# Supplementary Note: Stepwise Mutation of a Nanobody Against a Bacterial N-acetyltransferase

Target, a bacterial N-acetyltransferase (possibly one domain of a longer protein): MTIQQSDDGKHGTFQLFEGKVLAGEMAYTWAGDEMLIIDHTDVNEDFRGQGVGRKLLDELIAFVRERQVKVIPLCPFAKSVFDKDPSIRDVLKV

Starting nanobody, numbered, like the target, sequentially along the chain shown: EVQLVESGGGLVQPGGSLRLSCAASGRTDILFVMAWFRQAPGQEREFVAGIFVDIGVSLYADSVRGRFTNSRDNSKNTLYLQMNSLRAEDTAVYYCAAIRKGIKSGYYEAEKYHYWGQGTLVTVSS

Predicted starting complex, target first:
């Protein structure tokens, strides 16, 4: 599986592919240069139970840590992971 | 269902300040984002500033960042736009707009907004 990122300066996505098949997508919106809003996560039904959402979130977390950007998880999936896992809360916007 | 009413527009000199208000009424519990857009003659509506209603996070267009500040009075469902250091290019009709819950993205895009006010004119001129 491979993750591809696209970003136009206002909106971006992380997409996880199994070959040519899109397994899932996590979308985000920039709120200035230092804050990023996780909008939604969509997982392909054929890939449910394979940790697609968490893989996408982990890639987004690595992206924001590298750039010292803070995250607001409006996406319910992402919010639930932050609520359960203290180890990634360093990137949350307070 | 949701009504937005702007006020506070007027004539102001360059470098001056003005504060706009947008009162929301009706089913305001369904609102996700409230925002200000502006439209100068011959131009498309342009995003100015927005706020996520429940979390209080603001978005700003680059052209107004540092000069304009939005804020919200939760008890009155009122969105404010404090406009400082006004310039001639800020002259426009300013519209209050809102997105209802359920939208996934597009917060900077006018075509994603479900509710619109009537507009209030701001003129920056000496």
């Amino acid at each position: 599986m491979t993750i591809q990122q696209s970003d136009d300066g206002k909106h971006g996505t992380f997409q996880l592919f199994e070959g040519k098949v899109l397994a899932g997508e996590m979308a985000y919106t920039w709120a200035g240069d230092e804050m990023l809003i996780i909008d939604h996560t969509d997982v392909n039904e054929d890939f449910r139970g394979q940790g697609v959402g968490r893989k996408l979130l982990d890639e987004l977390i690595a992206f924001v840590r590298e750039r010292q950007v803070k995250v607001i998880p409006l996406c319910p999936f992402a919010k639930s992971v932050f609520d359960k896992d203290p180890s990634i809360r360093d990137v949350l916007k307070v | 269902e949701v009504q937005l009413v702007e006020s506070g527009g007027g004539l102001v000199q360059p470098g001056g300040s003005l504060r706009l208000s947008c009162a929301a009424s009706g089913r305001t519990d369904i609102l996700f984002v409230m925002a200000w857009f502006r439209q100068a003659p011959g131009q498309e509506r342009e995003f100015v500033a927005g706020i996520f209603v429940d979390i209080g996070v603001s978005l700003y267009a680059d052209s107004v960042r540092g000069r304009f500040t939005n804020s919200r009075d939760n008890s009155k469902n009122t969105l404010y736009l404090q406009m400082n250091s006004l310039r001639a290019e800020d002259t426009a009709v300013y519209y209050c707009a809102a997105i209802r819950k359920g939208i996934k993205s597009g917060y900077y895009e006018a075509e994603k907004y479900h509710y619109w006010g009537q507009g209030t004119l701001v003129t920056v001129s000496s």

The structures and binding outcomes below were all computed, and no measured affinity supports any of them.

## D54E with G106R

The first variant carried two mutations. D54E, in CDR2, lengthened an acidic side chain by one carbon. G106R, in CDR3, replaced a residue lacking a side chain with a long, positively charged one. In the starting nanobody, neither D54 nor G106 made steady contact with the target.

We flagged the pair as probably tighter than the starting design, on prediction alone, and it became the incumbent. E54 now packed against the target's L74, and R106 against the target's H11. The pose also shifted: binder residue F52 gained the target's T29 and I55 gained I37, while V57 lost I72 and K104 lost its salt bridge with D42. Added reach at both positions may have helped, but the mutations were made together and neither can be credited alone.

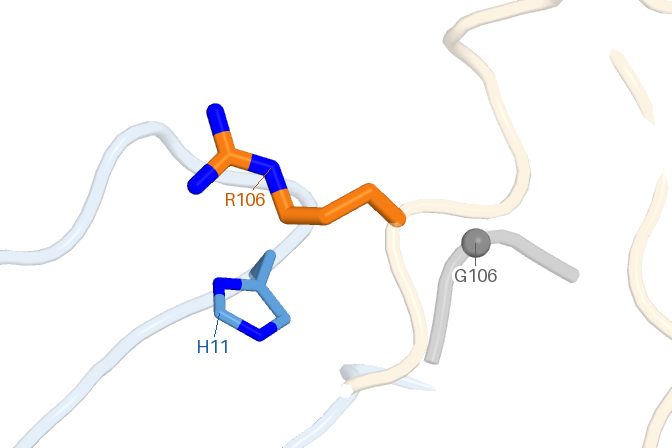
Close-up of G106R, with the old residue in gray, the new side chain in orange and the target's H11 in blue. These views use one predicted model apiece and draw its polar contacts as dashes; the text counts only contacts that most of the models share.

## F52P

F52 lies in CDR2. In the incumbent its aromatic ring packed against the target's T29, I37 and L74. F52P replaced that ring with the small, rigid side chain of proline.

With F52P in place, the binder was predicted to bind the target much worse, and the incumbent was retained. The model gave no pose for this variant that could be trusted, so its contacts cannot be read. The likely reason is the loss of the broad aromatic surface that had covered three target residues.

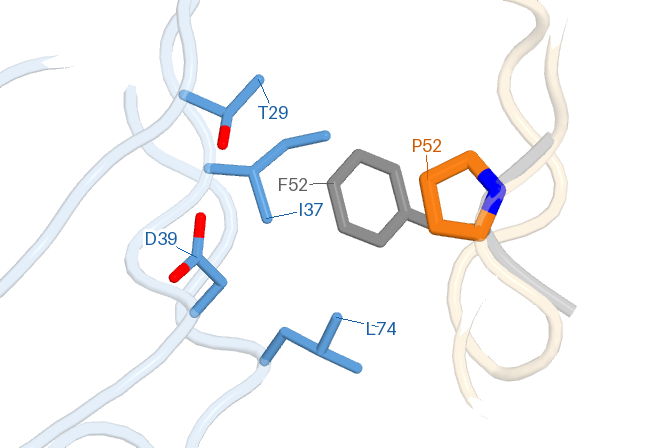
Close-up of F52P laid onto the earlier design's pose, with the target's T29, I37, D39 and L74.

## E54F

E54, in CDR2, packed against the target's L74 in the incumbent. E54F exchanged its acidic chain for a bulky hydrophobic ring, facing a target residue that is itself hydrophobic.

The predicted affinity change for E54F was a loss, and the mutation was not carried forward. F54 made no steady contact with the target, and the pose shifted again. Binder residue Y107 regained a hydrogen bond to the target's D39, and the side chain of Y108 regained one to the backbone of W30, both seen in the starting design. In exchange, F32 lost D39, F52 lost T29 and I55 lost I37. The new ring probably did not fit where the glutamate had been.

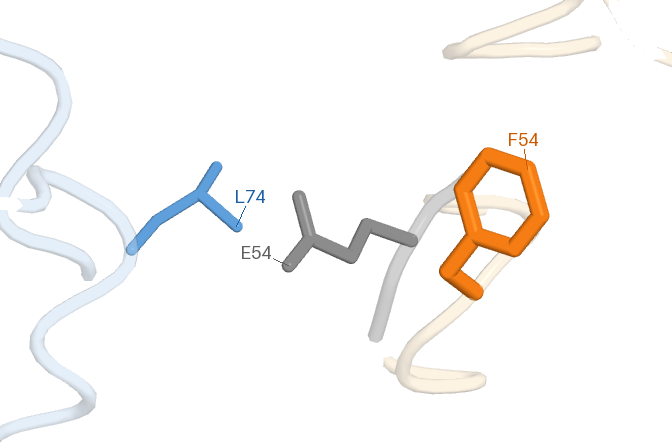
Close-up of E54F, with the target's L74.

## I55K

I55, also in CDR2, packed against three hydrophobic target residues in the incumbent: I37, I72 and L74. I55K put a long, positively charged side chain in its place.

When I55K was examined, the predicted call was a large reduction in binding, and the incumbent stood. No reliable pose was obtained, so the fate of the lysine is unknown. A charged group is costly to bury among greasy side chains, which probably accounts for the result.

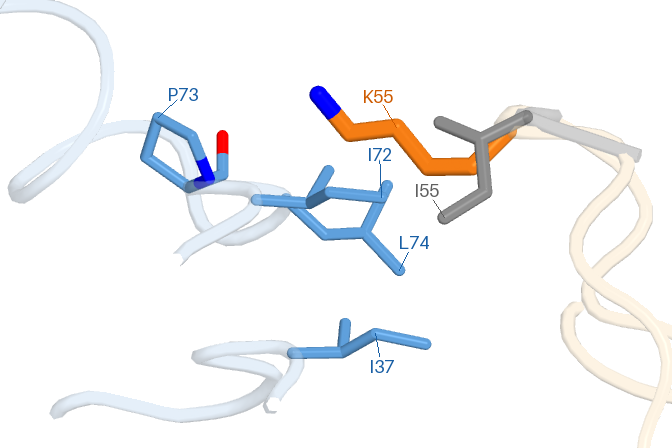
Close-up of I55K laid onto the earlier design's pose, with the target's I37, I72, P73 and L74.

## Y108T

Y108 is a CDR3 residue. In the incumbent it formed a hydrogen bond to the target's D8 and packed against K10 and H11. Y108T kept a hydroxyl group but removed the aromatic ring.

Per the model, Y108T probably lowered affinity for the target, and Y108 was kept. T108 formed a hydrogen bond to the target's H11, but the contacts with D8 and K10 were gone. Elsewhere, binder residue D62 formed a salt bridge with the target's K10, while R65 brought a like charge close to the same lysine. The small threonine probably could not replace the surface that tyrosine had covered.

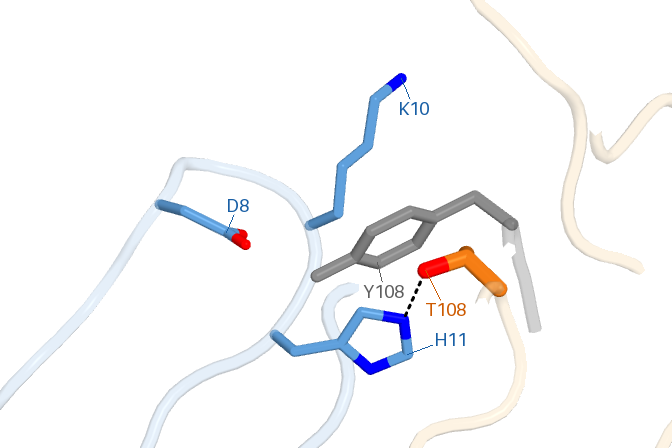
Close-up of Y108T, with the target's D8, K10 and H11.

## K104Y

K104, in CDR3, formed a salt bridge with the target's E25 in the incumbent and also packed against E25, A27 and H40. K104Y replaced the positive charge with a neutral aromatic ring.

We flagged K104Y as probably looser than the incumbent, again by prediction, and did not adopt it. Y104 still packed against the target's H40 but no longer reached E25 or A27. Binder residue Y107 gained packing and a hydrogen bond with the target's D39, whereas F32 lost D39 and S105 lost its contacts with H11 and D39. The missing salt bridge is the most likely reason for the loss.

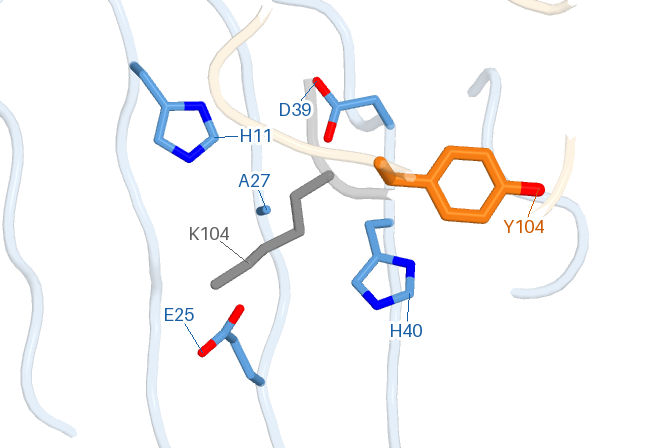
Close-up of K104Y, with the target's H11, E25, A27, D39 and H40.

## S105Y

S105 sits next to K104 in CDR3. In the incumbent its backbone formed a hydrogen bond to the target's H11, and the residue packed against D39. S105Y introduced a much larger, aromatic side chain.

With S105Y in place, the binder was predicted to bind the target about as well as before. The incumbent was therefore left unchanged. Y105 still packed against the target's D39, but the backbone hydrogen bond to H11 was lost. Binder residue K104 also lost its packing on A27 and H40, and Y108 its packing on H11. Why these losses carried no predicted cost is not clear from the contacts.

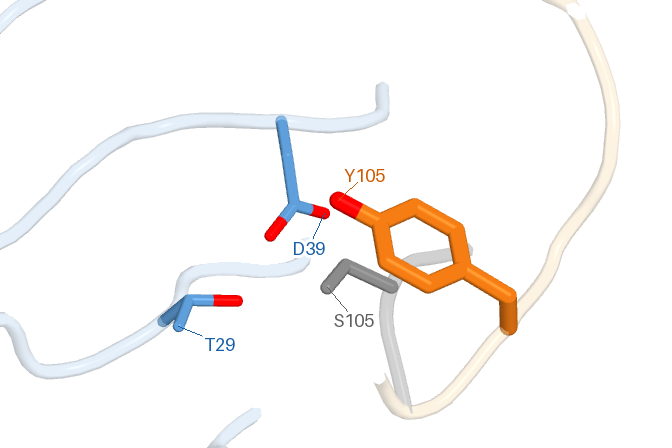
Close-up of S105Y, with the target's T29 and D39.

## E54T

This variant returned to position 54 in CDR2, where the incumbent's glutamate packed against the target's L74. E54T substituted a shorter, uncharged but still polar side chain.

The predicted affinity change for E54T was a loss, and E54 was retained. T54 made only marginal contact with the target's L74. Further away, binder residue F32 lost D39, K104 lost A27 and the backbone of S105 lost its hydrogen bond to H11. Phenylalanine and threonine differ greatly in size but both lack glutamate's negative charge, so the charge may matter here, although no target partner for it was seen.

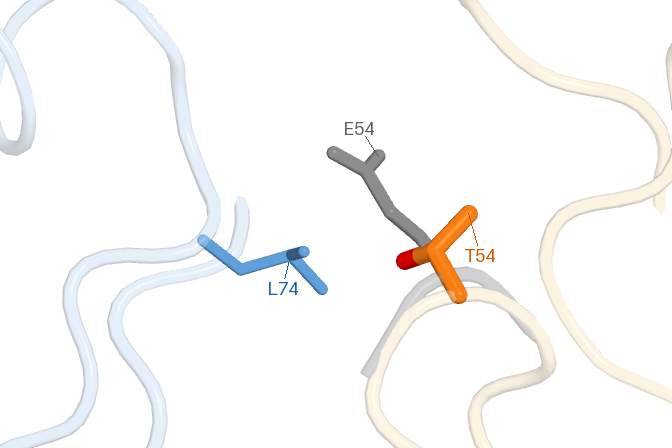
Close-up of E54T, with the target's L74.

## F52Y

F52 was mutated a second time, still packing against the target's T29, I37 and L74. F52Y preserved the aromatic ring and added a hydroxyl group.

When F52Y was examined, the predicted call was enhanced binding, and this variant became the new incumbent. Y52 kept all three packing contacts, added packing on the target's D39, and formed hydrogen bonds to T29 and D39. Binder residue V57 gained the target's M35, while K104 lost A27 and S105 lost both H11 and D39. The likely benefit is a polar group that found polar partners without giving up the ring.

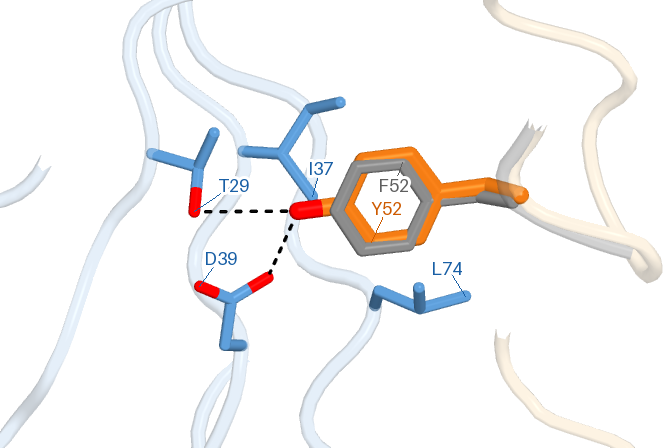
Close-up of F52Y, with the target's T29, I37, D39 and L74.

## Y107D

Y107, in CDR3, packed against the target's K10 and T29 in the new incumbent. Y107D replaced the aromatic side chain with a short, negatively charged one, close to a target lysine.

Per the model, Y107D probably lowered affinity for the target, and by a wide margin; Y107 stayed. The predicted pose was too uncertain to show whether D107 met K10 at all. Any attraction between the opposite charges was apparently not enough to offset the loss of the ring.

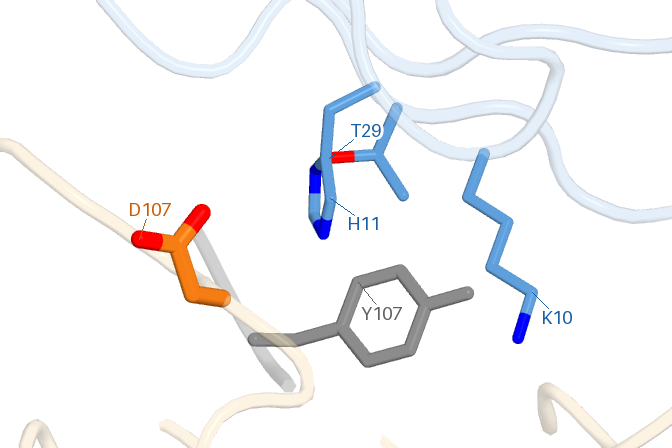
Close-up of Y107D, with the target's K10, H11 and T29.

## Y108K

At the neighboring CDR3 position, Y108 formed a hydrogen bond to the target's D8 and packed against K10 and H11. Y108K introduced a flexible, positively charged chain with both an acidic and a basic target residue nearby.

We flagged Y108K as probably much looser than the incumbent in the model's estimate, and it was set aside. No dependable pose was available from which to read new contacts. Like threonine before it, lysine lacks the aromatic ring, and that shared loss is the simplest explanation.

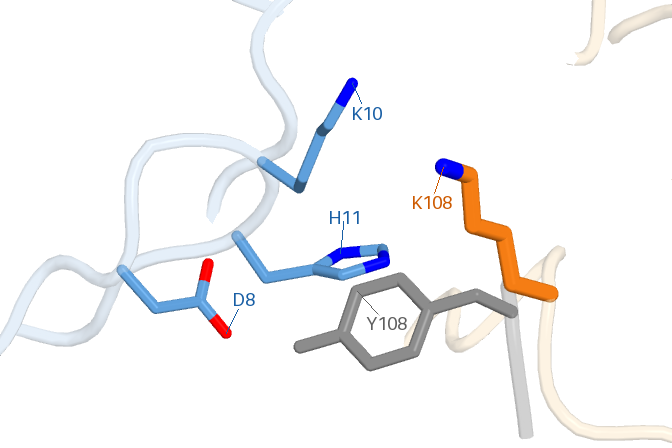
Close-up of Y108K, with the target's D8, K10 and H11.

## Y107W

Position 107 was tested again, with tyrosine still packing against the target's K10 and T29. Y107W kept an aromatic side chain but made it larger and removed the tyrosine hydroxyl.

With Y107W in place, the binder was predicted to bind the target much worse, and the incumbent was unchanged. W107 still packed against the target's T29 but lost K10. Binder residue K104 exchanged its salt bridge with E25 for one with D42, F32 lost D39 and I55 lost L74. The larger ring probably fitted poorly in the space tyrosine had occupied.

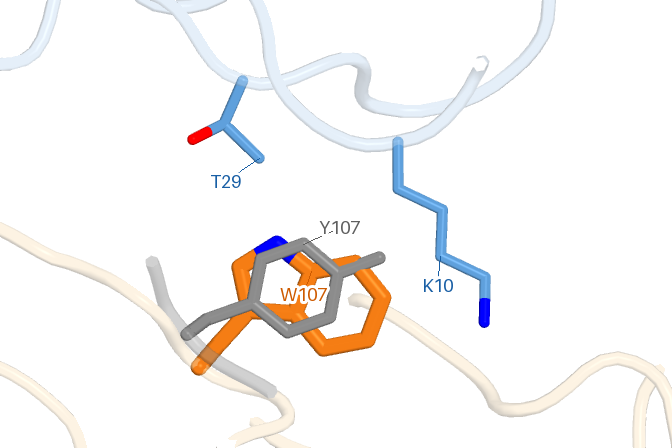
Close-up of Y107W, with the target's K10 and T29.

## M34Q

M34 belongs to CDR1 and made no steady contact with the target in the incumbent. M34Q replaced a hydrophobic side chain with a polar one of similar length.

The predicted affinity change for M34Q was nil, or close to it, and the mutation was not carried forward. Q34 made no steady contact with the target either. A residue that does not touch the target would be expected to have little direct influence on binding.

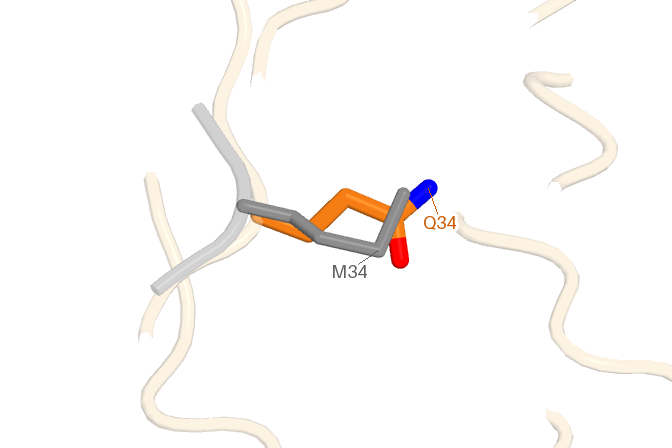
Close-up of M34Q, where no target residue lies close enough to be drawn.

## I55T

I55 in CDR2 still packed against the target's I37, I72 and L74. I55T introduced a smaller side chain, similarly branched but partly polar and without a charge.

When I55T was examined, the predicted call was a large reduction in binding, and I55 was kept. Once more the model offered no pose worth interpreting. Threonine and lysine are both more polar than isoleucine, which suggests that this site needs a hydrophobic side chain.

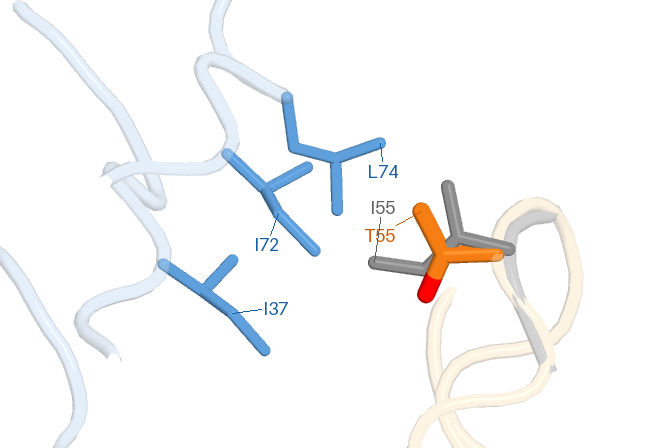
Close-up of I55T laid onto the earlier design's pose, with the target's I37, I72 and L74.

## F32Y

F32, in CDR1, packed against the target's D39 and L74 in the incumbent. F32Y added a hydroxyl group to the ring, next to an acidic target residue.

Per the model, F32Y probably raised affinity for the target, and it replaced the incumbent. Y32 formed a hydrogen bond to the target's D39 and kept its packing on L74. Binder residue E54 lost its own contact with L74. The new polar contact with D39 is the likely source of the gain.

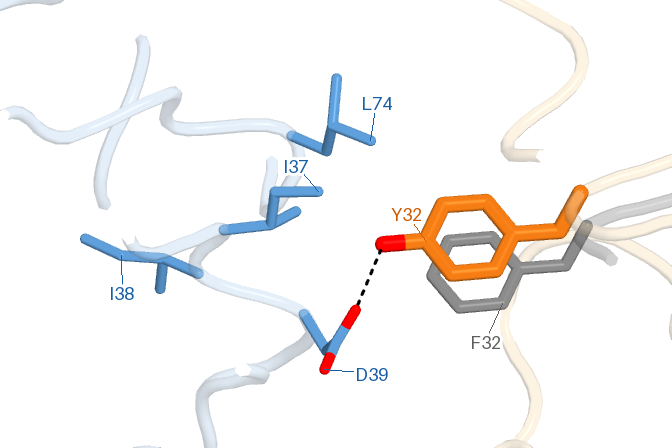
Close-up of F32Y, with the target's I37, I38, D39 and L74.

## R106Y

R106, in CDR3, packed against the target's H11 in the incumbent. R106Y replaced the long, charged chain with a neutral aromatic ring.

We flagged R106Y as probably looser than the incumbent, as a computed estimate, and arginine was retained. Y106 also packed against the target's H11, so that contact does not explain the difference. Binder residue Y107 lost its packing on K10. The loss of arginine's positive charge may have contributed, though no salt bridge had been seen.

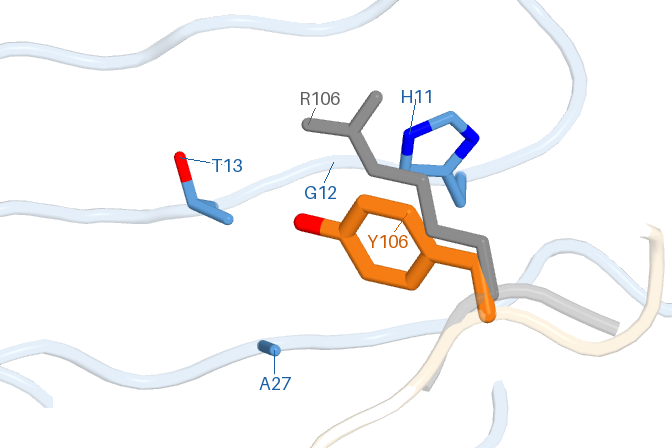
Close-up of R106Y, with the target's H11, G12, T13 and A27.

## Y32N with V57M

This variant combined two mutations. Y32N, in CDR1, removed the ring that packed against the target's L74 and hydrogen-bonded to D39. V57M, in CDR2, gave a longer, more flexible hydrophobic side chain to a residue that packed against the target's M35 and I37.

With both mutations in place, the binder was predicted to bind the target much worse, and the incumbent was kept. The pose was not reliable for either residue. Losing the aromatic ring at position 32 is a plausible cause, but V57M was never tested alone, so the blame cannot be divided.

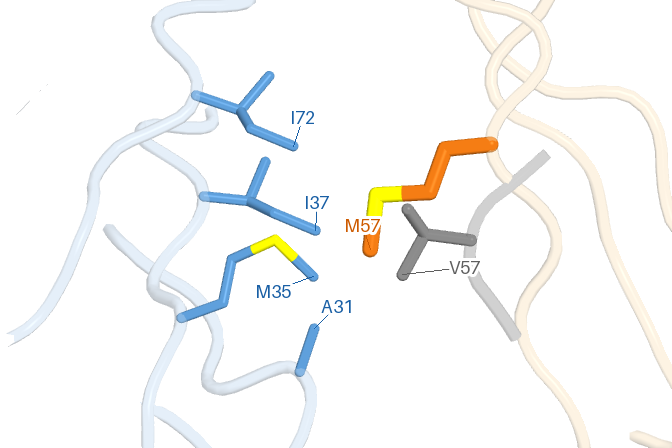
Close-up of V57M, with the target's A31, M35, I37 and I72.

## Final design

The best design overall was the F32Y variant, which carries F32Y, F52Y, D54E and G106R relative to the start. It was predicted to bind far better than the starting nanobody, with a confidently modelled interface.

Final nanobody: EVQLVESGGGLVQPGGSLRLSCAASGRTDILYVMAWFRQAPGQEREFVAGIYVEIGVSLYADSVRGRFTNSRDNSKNTLYLQMNSLRAEDTAVYYCAAIRKGIKSRYYEAEKYHYWGQGTLVTVSS

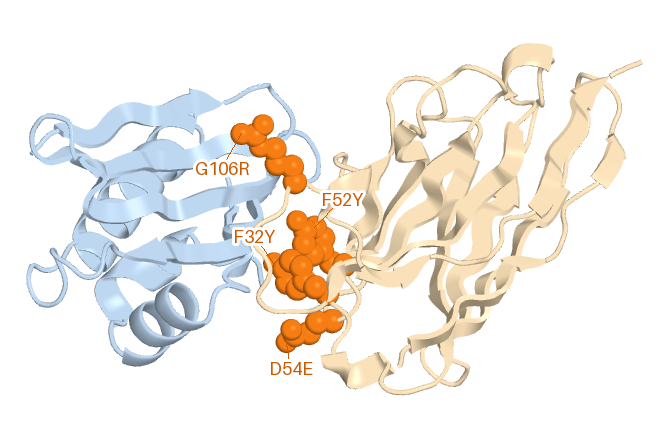
The whole final complex, with the target in pale blue, the binder in pale orange and the side chains that differ from the start as orange spheres.

## What this target wants from a binder

The predictions favor a hydrophobic residue at the center of CDR2. I55 packs against the target's I37, I72 and L74, and both lysine and threonine there were predicted to be far worse. Nearby, V57 packs against M35 and I37, and L59 against T29 and A31. Neither was tested alone, so their importance is inferred from contacts only.

Tyrosine is favored at positions 32 and 52, where the ring packs against hydrophobic target residues and the hydroxyl accompanies hydrogen bonding to D39. Phenylalanine was weaker at both. Proline at 52 should be avoided, and asparagine at 32 is doubtful, having been tested only alongside V57M.

In CDR3, tyrosine is favored at 107 and 108, which cover the target's T29, K10, H11 and D8. Aspartate and tryptophan at 107, and threonine and lysine at 108, were all predicted to be worse. At position 104 a positive charge is favored, since K104 pairs with an acidic target residue, E25 in some poses and D42 in the final one.

Two preferences are less well explained. Arginine at 106 was favored over tyrosine, although both reached H11. Glutamate at 54 was favored over phenylalanine and threonine, yet its contact with L74 disappeared in the final design without a predicted penalty. Neither was compared singly with the starting residue. Positions 34 and 105 tolerated the one change tried at each, so they look less critical for binding.